The target is the ADP compounds hydrolase NudE from Pseudomonadota.

Target sequence: MSPVPQIQKVQPLMQSRLFAIEAVDLLFENGQACTFERLVGQGEGAVMVVPVLSPERLLVVREYAVGVERYELGFVKGRIDAGESPEEAARRELREEIGLDARRLDILKTVSLTPAYSNYRTHLFMASELFPSPLTGDEPEPLEIIEWPTGELARLREASDFTDARSVLATYLFEERIAI

Starting minibinder: SIDEYYSRIFAPYDLTDEEIEAAFARVDAGDEDVEARMAALLEAKGNKPKAIQAFLIFLRQYQRER

Folding the sequences together gives this model.
Amino acid sequence: MSPVPQIQKVQPLMQSRLFAIEAVDLLFENGQACTFERLVGQGEGAVMVVPVLSPERLLVVREYAVGVERYELGFVKGRIDAGESPEEAARRELREEIGLDARRLDILKTVSLTPAYSNYRTHLFMASELFPSPLTGDEPEPLEIIEWPTGELARLREASDFTDARSVLATYLFEERIAI
Amino acid sequence: SIDEYYSRIFAPYDLTDEEIEAAFARVDAGDEDVEARMAALLEAKGNKPKAIQAFLIFLRQYQRER
Repeated sequence: MSPVPQIQKVQPLMQSRLFAIEAVDLLFENGQACTFERLVGQGEGAVMVVPVLSPERLLVVREYAVGVERYELGFVKGRIDAGESPEEAARRELREEIGLDARRLDILKTVSLTPAYSNYRTHLFMASELFPSPLTGDEPEPLEIIEWPTGELARLREASDFTDARSVLATYLFEERIAI
Repeated sequence: SIDEYYSRIFAPYDLTDEEIEAAFARVDAGDEDVEARMAALLEAKGNKPKAIQAFLIFLRQYQRER
């Protein structure tokens, strides 16, 4: 068991509204010193929610992703607000993005996205027993909602516009959870 | 009761109890145009597209389970 490297210095490099970049000088147990760069996120991370109409049918959303400059298929997602639990954020985002709430919310997994670069975490949920409970959201345009057969998730994972690793993982965790 | 439940969840839609009952009666009778009728009614009452879409998703699932 090796001790963790010691942080010798943290120096801010850039800050915007959403992002901060830091240089971090590390000293490893073997005496090697290296400088790494990291993204510093705000708050408690994010949620992603798979909306489940039934064991046979779930909801997929289509949303513009500026990072890849295209519309992507995915699931409901958003940041956790200050003072919110992940469960509260999941319900809020579900209501804001697709106008539904759920009587049942099950955690699938909490994951990091790129831990070499960021402390960003996403809490993956599935939401079931859905009912209308719309909440006004901040999205610039309505999301397209697509009812997707759960027997066709392999086809979804092959789609060229379904590329978010969290979304891909969520389809596998969903299948594992309902495998009986 | 089912009536109290539906009145509560549909209160934001500006639907009367009579309108809610009529919608579910049409579903129970197998009326194939109930979605189009409800979409038009909800739009006429000023509901936003997201709210209408959520209602129709719910109604469609209710239809499938009857």

Every structure and outcome here comes from a computer prediction of the interface, with nothing measured in a lab.

## Positions 13, 50, 57 and 64

In the binder, we change Tyr13 to Arg, Lys50 to Gln, Ile57 to Trp and Arg64 to Asp. The original residues' target partners include Pro134, Glu139, Leu59 and Glu147, respectively. Would you agree that this mutant binds better than the parent sequence?

You should disagree: predicted binding is far worse. No reliable pose emerges, and we cannot single out one replacement.

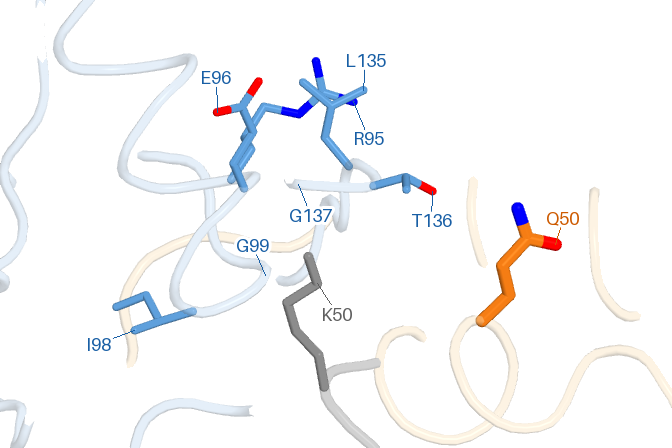
Lys50 to Gln, overlaid on the parent pose near target Glu96, Ile98 and Leu135, with the old side chain gray, the new orange and the target's residues blue. These views use one predicted model apiece and draw its polar contacts as dashes; a bond that most other predictions lack is treated as absent in the text.

## Positions 51 and 64

Binder Ala51 touches target Pro134, while Arg64 forms a salt bridge with target Glu147, close to the like charge of target Arg57. Do Ala51 to Ser and Arg64 to Asp loosen the hold?

Yes, the modelled hold is greatly reduced. Ser51 only grazes Pro134, and Asp64 pairs with Arg57 instead of Glu147. The new bridge apparently cannot cover the losses.

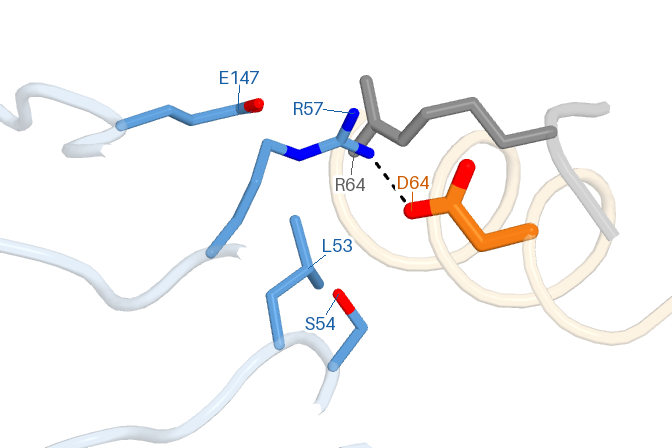
Arg64 to Asp beside target Arg57 and Glu147.

## An amide at 57

Binder Ile57, on helix 4, nestles against target Leu53, Leu59 and Ile145. Would you expect Ile57 to Asn to help engagement?

No, it is predicted to hinder engagement severely, leaving the pose uncertain. A polar amide is probably a poor partner for three hydrophobic side chains.

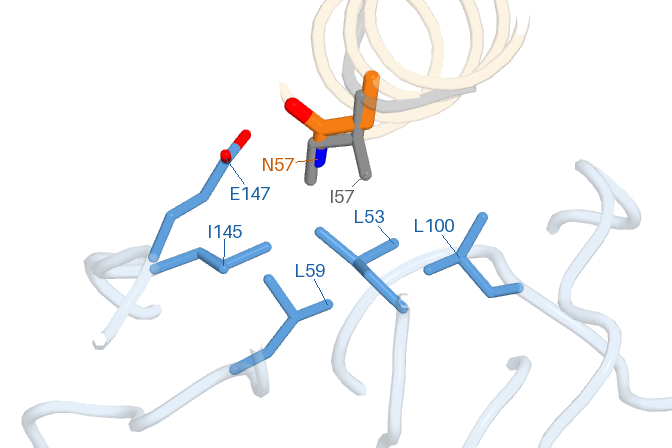
Ile57 to Asn, overlaid on the parent pose near target Leu53, Leu59 and Ile145.

## Positions 54 and 60

Binder Ala54 lies against target Gly99 and Leu100, and Arg60 pairs with target Glu147. How would you rate Ala54 to Trp with Arg60 to His: helpful, harmful or neutral?

Very harmful, the prediction says, and it offers no dependable pose. Crowding by tryptophan or loss of the salt bridge could be responsible.

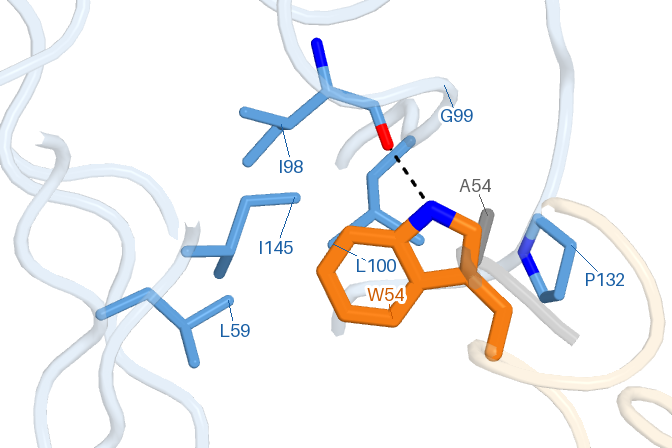
Ala54 to Trp beside target Gly99 and Leu100.

## Positions 50, 54, 57 and 61

Take Lys50 to Tyr, Ala54 to Ile, Ile57 to Ser and Gln61 to Phe. In the parent sequence, the first two touch target Gly99 and the others target Leu53. Suppose I call this a better binder: do you agree?

The prediction disagrees: it is much worse, with no trustworthy placement. Serine may repeat asparagine's problem at 57, though the other replacements could contribute.

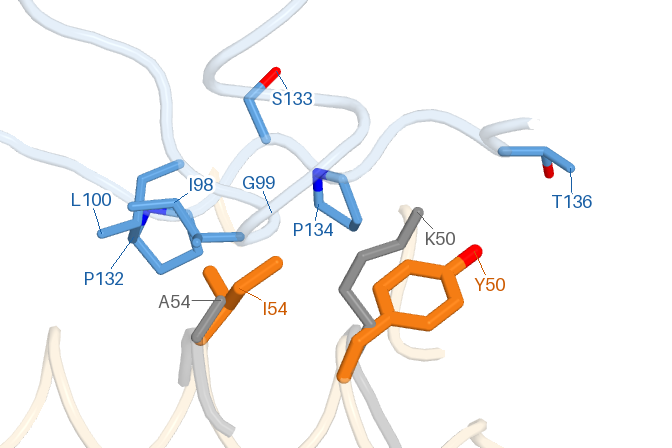
Lys50 to Tyr and Ala54 to Ile, overlaid on the parent pose near target Ile98, Gly99 and Leu100.

## Positions 10 and 64

Binder Phe10, on helix 1, rests on target Pro132, and Arg64 bridges to target Glu147. Do Phe10 to Ile and Arg64 to Glu weaken the grip?

Yes, the computed grip weakens sharply, and the contacts cannot be read. Both mutants with an acid at 64 fare badly, perhaps through repulsion from Glu147, but neither isolates that replacement.

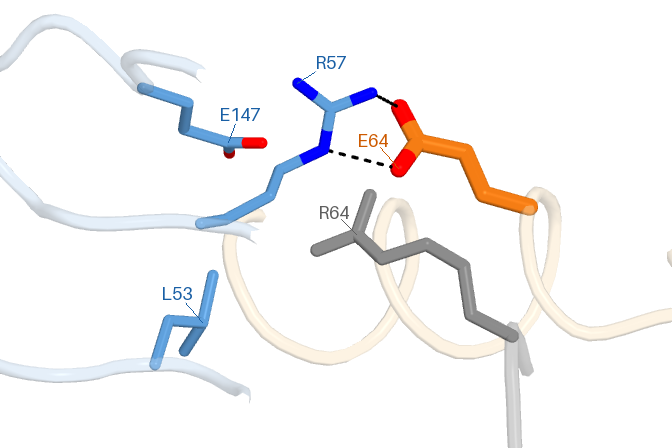
Arg64 to Glu beside target Arg57 and Glu147.

## Positions 9 and 57

Binder Ile9 touches target Phe131, and Ile57 covers target Leu53, Leu59 and Ile145. Should Ile9 to Tyr with Ile57 to Val help?

No, the pair hinders predicted binding. Tyr9 meets target Pro132 instead, and Val57 no longer reaches Leu59. Other contacts shift too, but the shorter valine may underfill its patch.

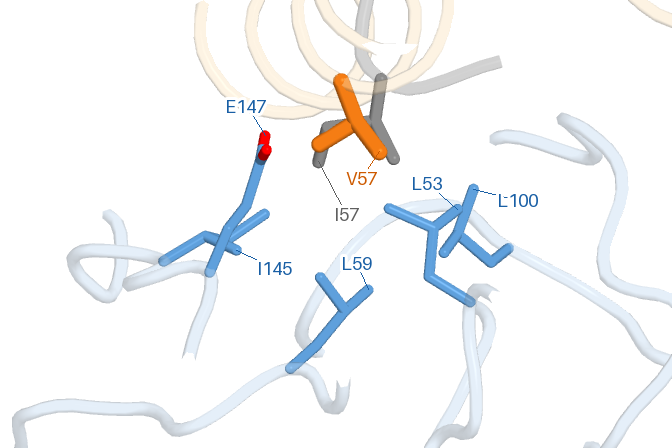
Ile57 to Val beside target Leu53, Leu59 and Ile145.

## Positions 50, 51, 53 and 57

Consider Lys50 to Asn, Ala51 to Lys, Gln53 to Val and Ile57 to His. On the target, the original lysine touches Ile98, the alanine Pro134 and the other two Ile145. Does this help, hurt or do nothing?

It hurts modelled binding badly, and no clear pose results. Losing the hydrophobic Ile57 is one plausible cause.

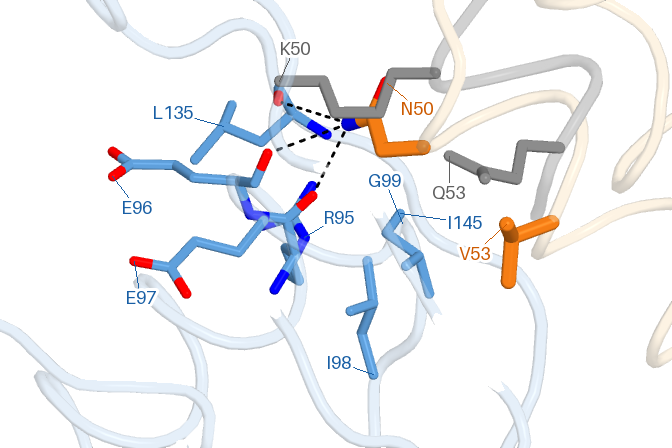
Lys50 to Asn and Gln53 to Val near target Glu96, Ile98 and Ile145.

## Position 60

Binder Arg60 makes a salt bridge with target Glu147. Arg60 to Tyr gives a better binder: agree or disagree?

Disagree; it is predicted to bind far worse. Although its pose is unresolved, this lone replacement suggests that the charge pair matters.

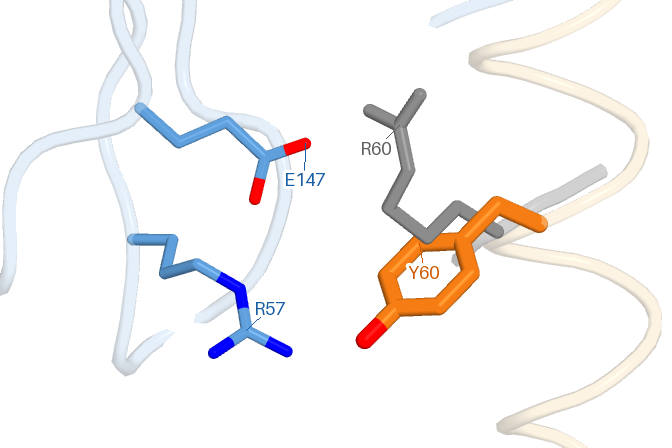
Arg60 to Tyr beside target Arg57 and Glu147.

## Position 53

Binder Gln53 leans on target Ile145. May I ask whether Gln53 to Lys reduces the hold?

No, the predicted hold is about the same, and we keep the parent sequence. Lysine still touches Ile145, probably because its carbon chain can substitute for glutamine's.

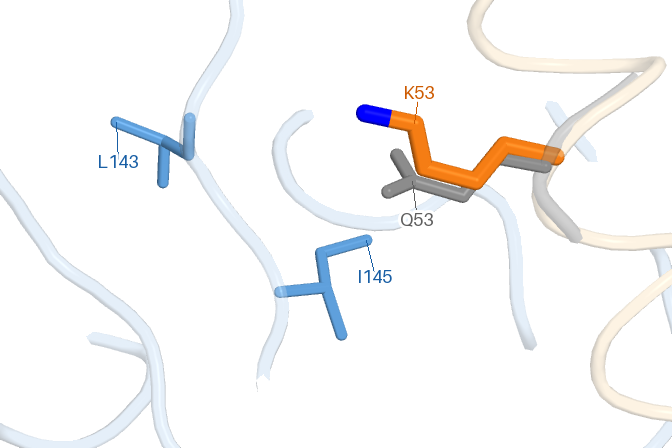
Gln53 to Lys beside target Leu143 and Ile145.

## Positions 53 and 54

Binder Gln53 contacts target Ile145, and Ala54 sits against target Gly99 and Leu100. Would you expect help from Gln53 to Met with Ala54 to His?

No, computed engagement falls steeply, without a credible pose. Every mutant enlarging Ala54 has fared badly, hinting at limited room, though each carries other replacements.

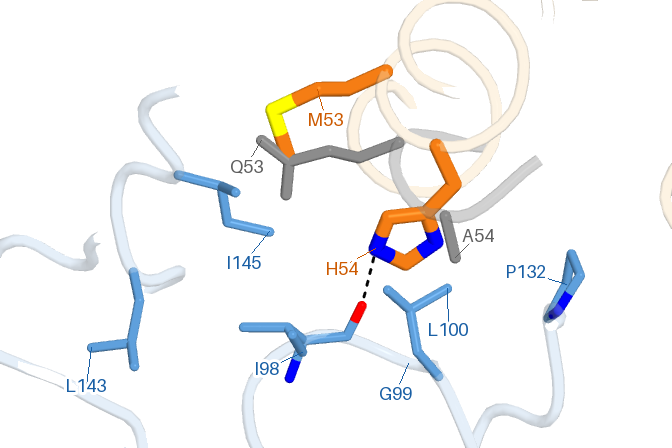
Gln53 to Met and Ala54 to His near target Gly99, Leu100 and Ile145.

## An acid at 57

Return to binder Ile57 and its target partners Leu53, Leu59 and Ile145. Is Ile57 to Glu helpful, harmful or neutral?

It is very harmful to predicted binding, and the binder cannot be placed reliably. Burying a charge here is probably costly, especially near target Glu147.

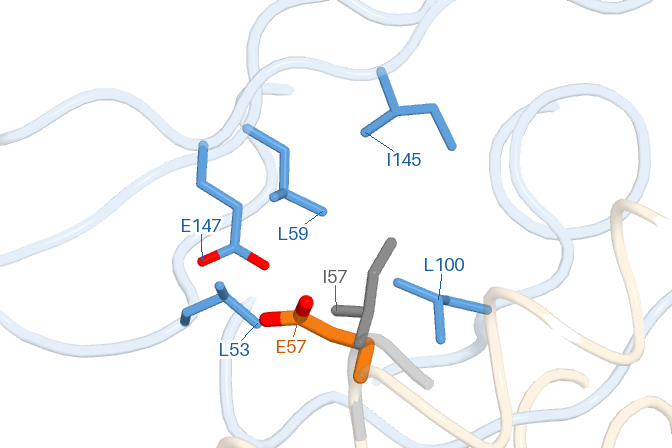
Ile57 to Glu, overlaid on the parent pose near target Leu59, Ile145 and Glu147.

## Position 58

Binder Phe58 lies against target Phe131 and Pro132. Would you accept the claim that Phe58 to Tyr binds better?

You should not; predicted binding is about equal, so the parent sequence stays. Tyrosine keeps both contacts and adds target Leu130, suggesting that its hydroxyl is tolerated but contributes little.

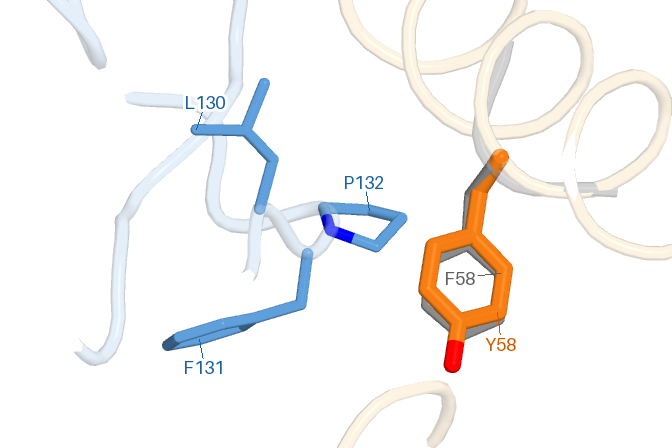
Phe58 to Tyr beside target Leu130, Phe131 and Pro132.

## Position 50

Binder Lys50 hydrogen-bonds to the target backbone at Glu96 and Leu135, touches Glu96, Ile98 and Gly99, and forms a salt bridge with Glu139. Does Lys50 to Thr loosen the hold?

No, the modelled hold becomes firmer, and this mutant becomes the parent sequence. Thr50 retains only Ile98. Binder Phe58 gains target Leu53, Leu100 and Leu130, while some packing elsewhere disappears. The binder may settle differently, but the contacts do not clearly explain the gain.

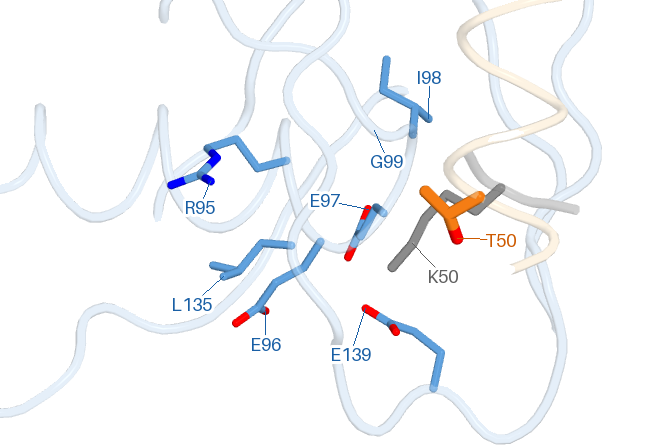
Lys50 to Thr near target Glu96, Ile98 and Glu139.

## Positions 5 and 9

Binder Tyr5 now only brushes target Leu130, while Ile9 touches target Phe131 and Pro132. Would you expect Tyr5 to Lys with Ile9 to Tyr to help?

Yes, it is predicted to help, and both replacements carry forward. Lys5 has no stable target contact, and Tyr9 keeps both partners. Binder Gln53 gains a hydrogen bond to the target backbone at Leu143, and Ala54 regains target Leu100. An aromatic ring at 9 may suit its ring-bearing neighbours, with Val57 perhaps explaining the earlier setback, but Tyr9 is never tested alone.

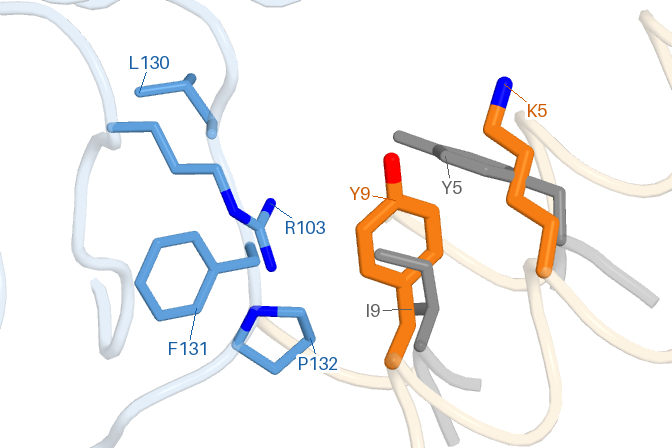
Tyr5 to Lys and Ile9 to Tyr near target Arg103, Phe131 and Pro132.

## Positions 12, 14, 36 and 58

Take Pro12 to Val, Asp14 to Gly, Ala36 to Asp and Phe58 to Leu. Binder Pro12 skims target Pro132 and Pro134, Asp14 and Ala36 lack steady target partners, and Phe58 touches target Leu53, Leu100 and Leu130 through Pro132. Does this help, hurt or change nothing?

It helps predicted binding, and all four are kept. Val12 rests against both prolines, Gly14 and Asp36 remain without steady partners, and Leu58 retains only Pro132. Binder Gln53 adds a hydrogen bond to the target backbone at Ile145. Closer packing at 12 may contribute, but the credit cannot be divided.

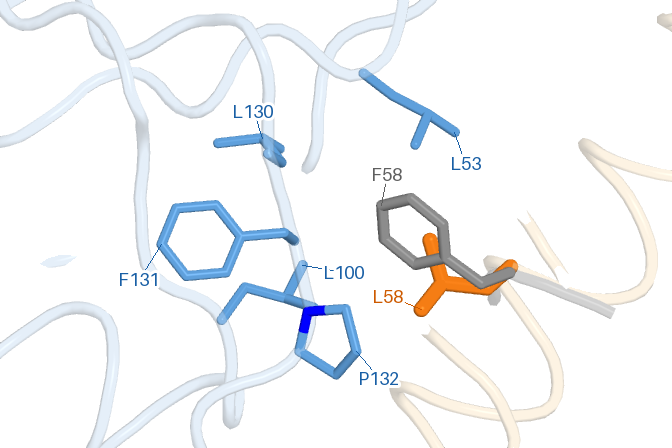
Phe58 to Leu near target Leu100, Phe131 and Pro132.

## What the target asks of a binder

The best design overall, predicted to bind far better than the start, is: SIDEKYSRYFAVYGLTDEEIEAAFARVDAGDEDVEDRMAALLEAKGNKPTAIQAFLILLRQYQRER

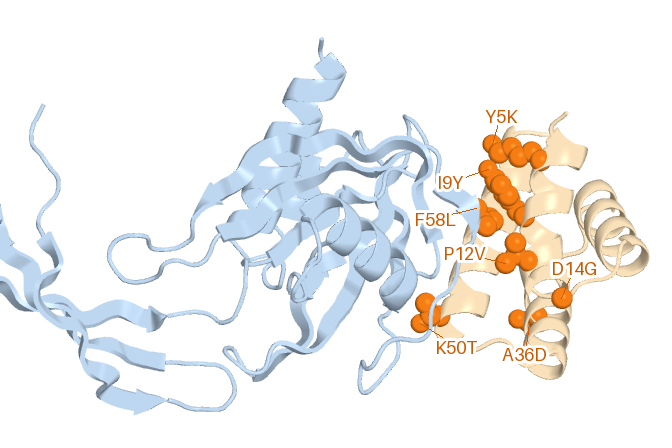
The final complex, with the target pale blue, the binder pale orange and side chains that differ from the start as orange spheres.

On binder helix 4, the predictions most clearly favor hydrophobic Ile57 against target Leu53, Leu59 and Ile145, and positive Arg60 opposite target Glu147. They prefer threonine to lysine at 50. Less directly, they support a small Ala54 and keeping Arg64. Glutamine at 53 can hydrogen-bond to the target backbone, although lysine is tolerated in the starting design.

Around target Phe131, Pro132 and Pro134, the favored design offers aromatic and nonpolar side chains: Tyr9, Val12, Tyr13 and Leu58. Position 58 apparently need not be aromatic.

The predictions argue against polar or charged residues at binder position 57 and against giving up Arg60. Bulk at 54 and acids at 64 also look unfavorable, though that evidence comes only from combined replacements.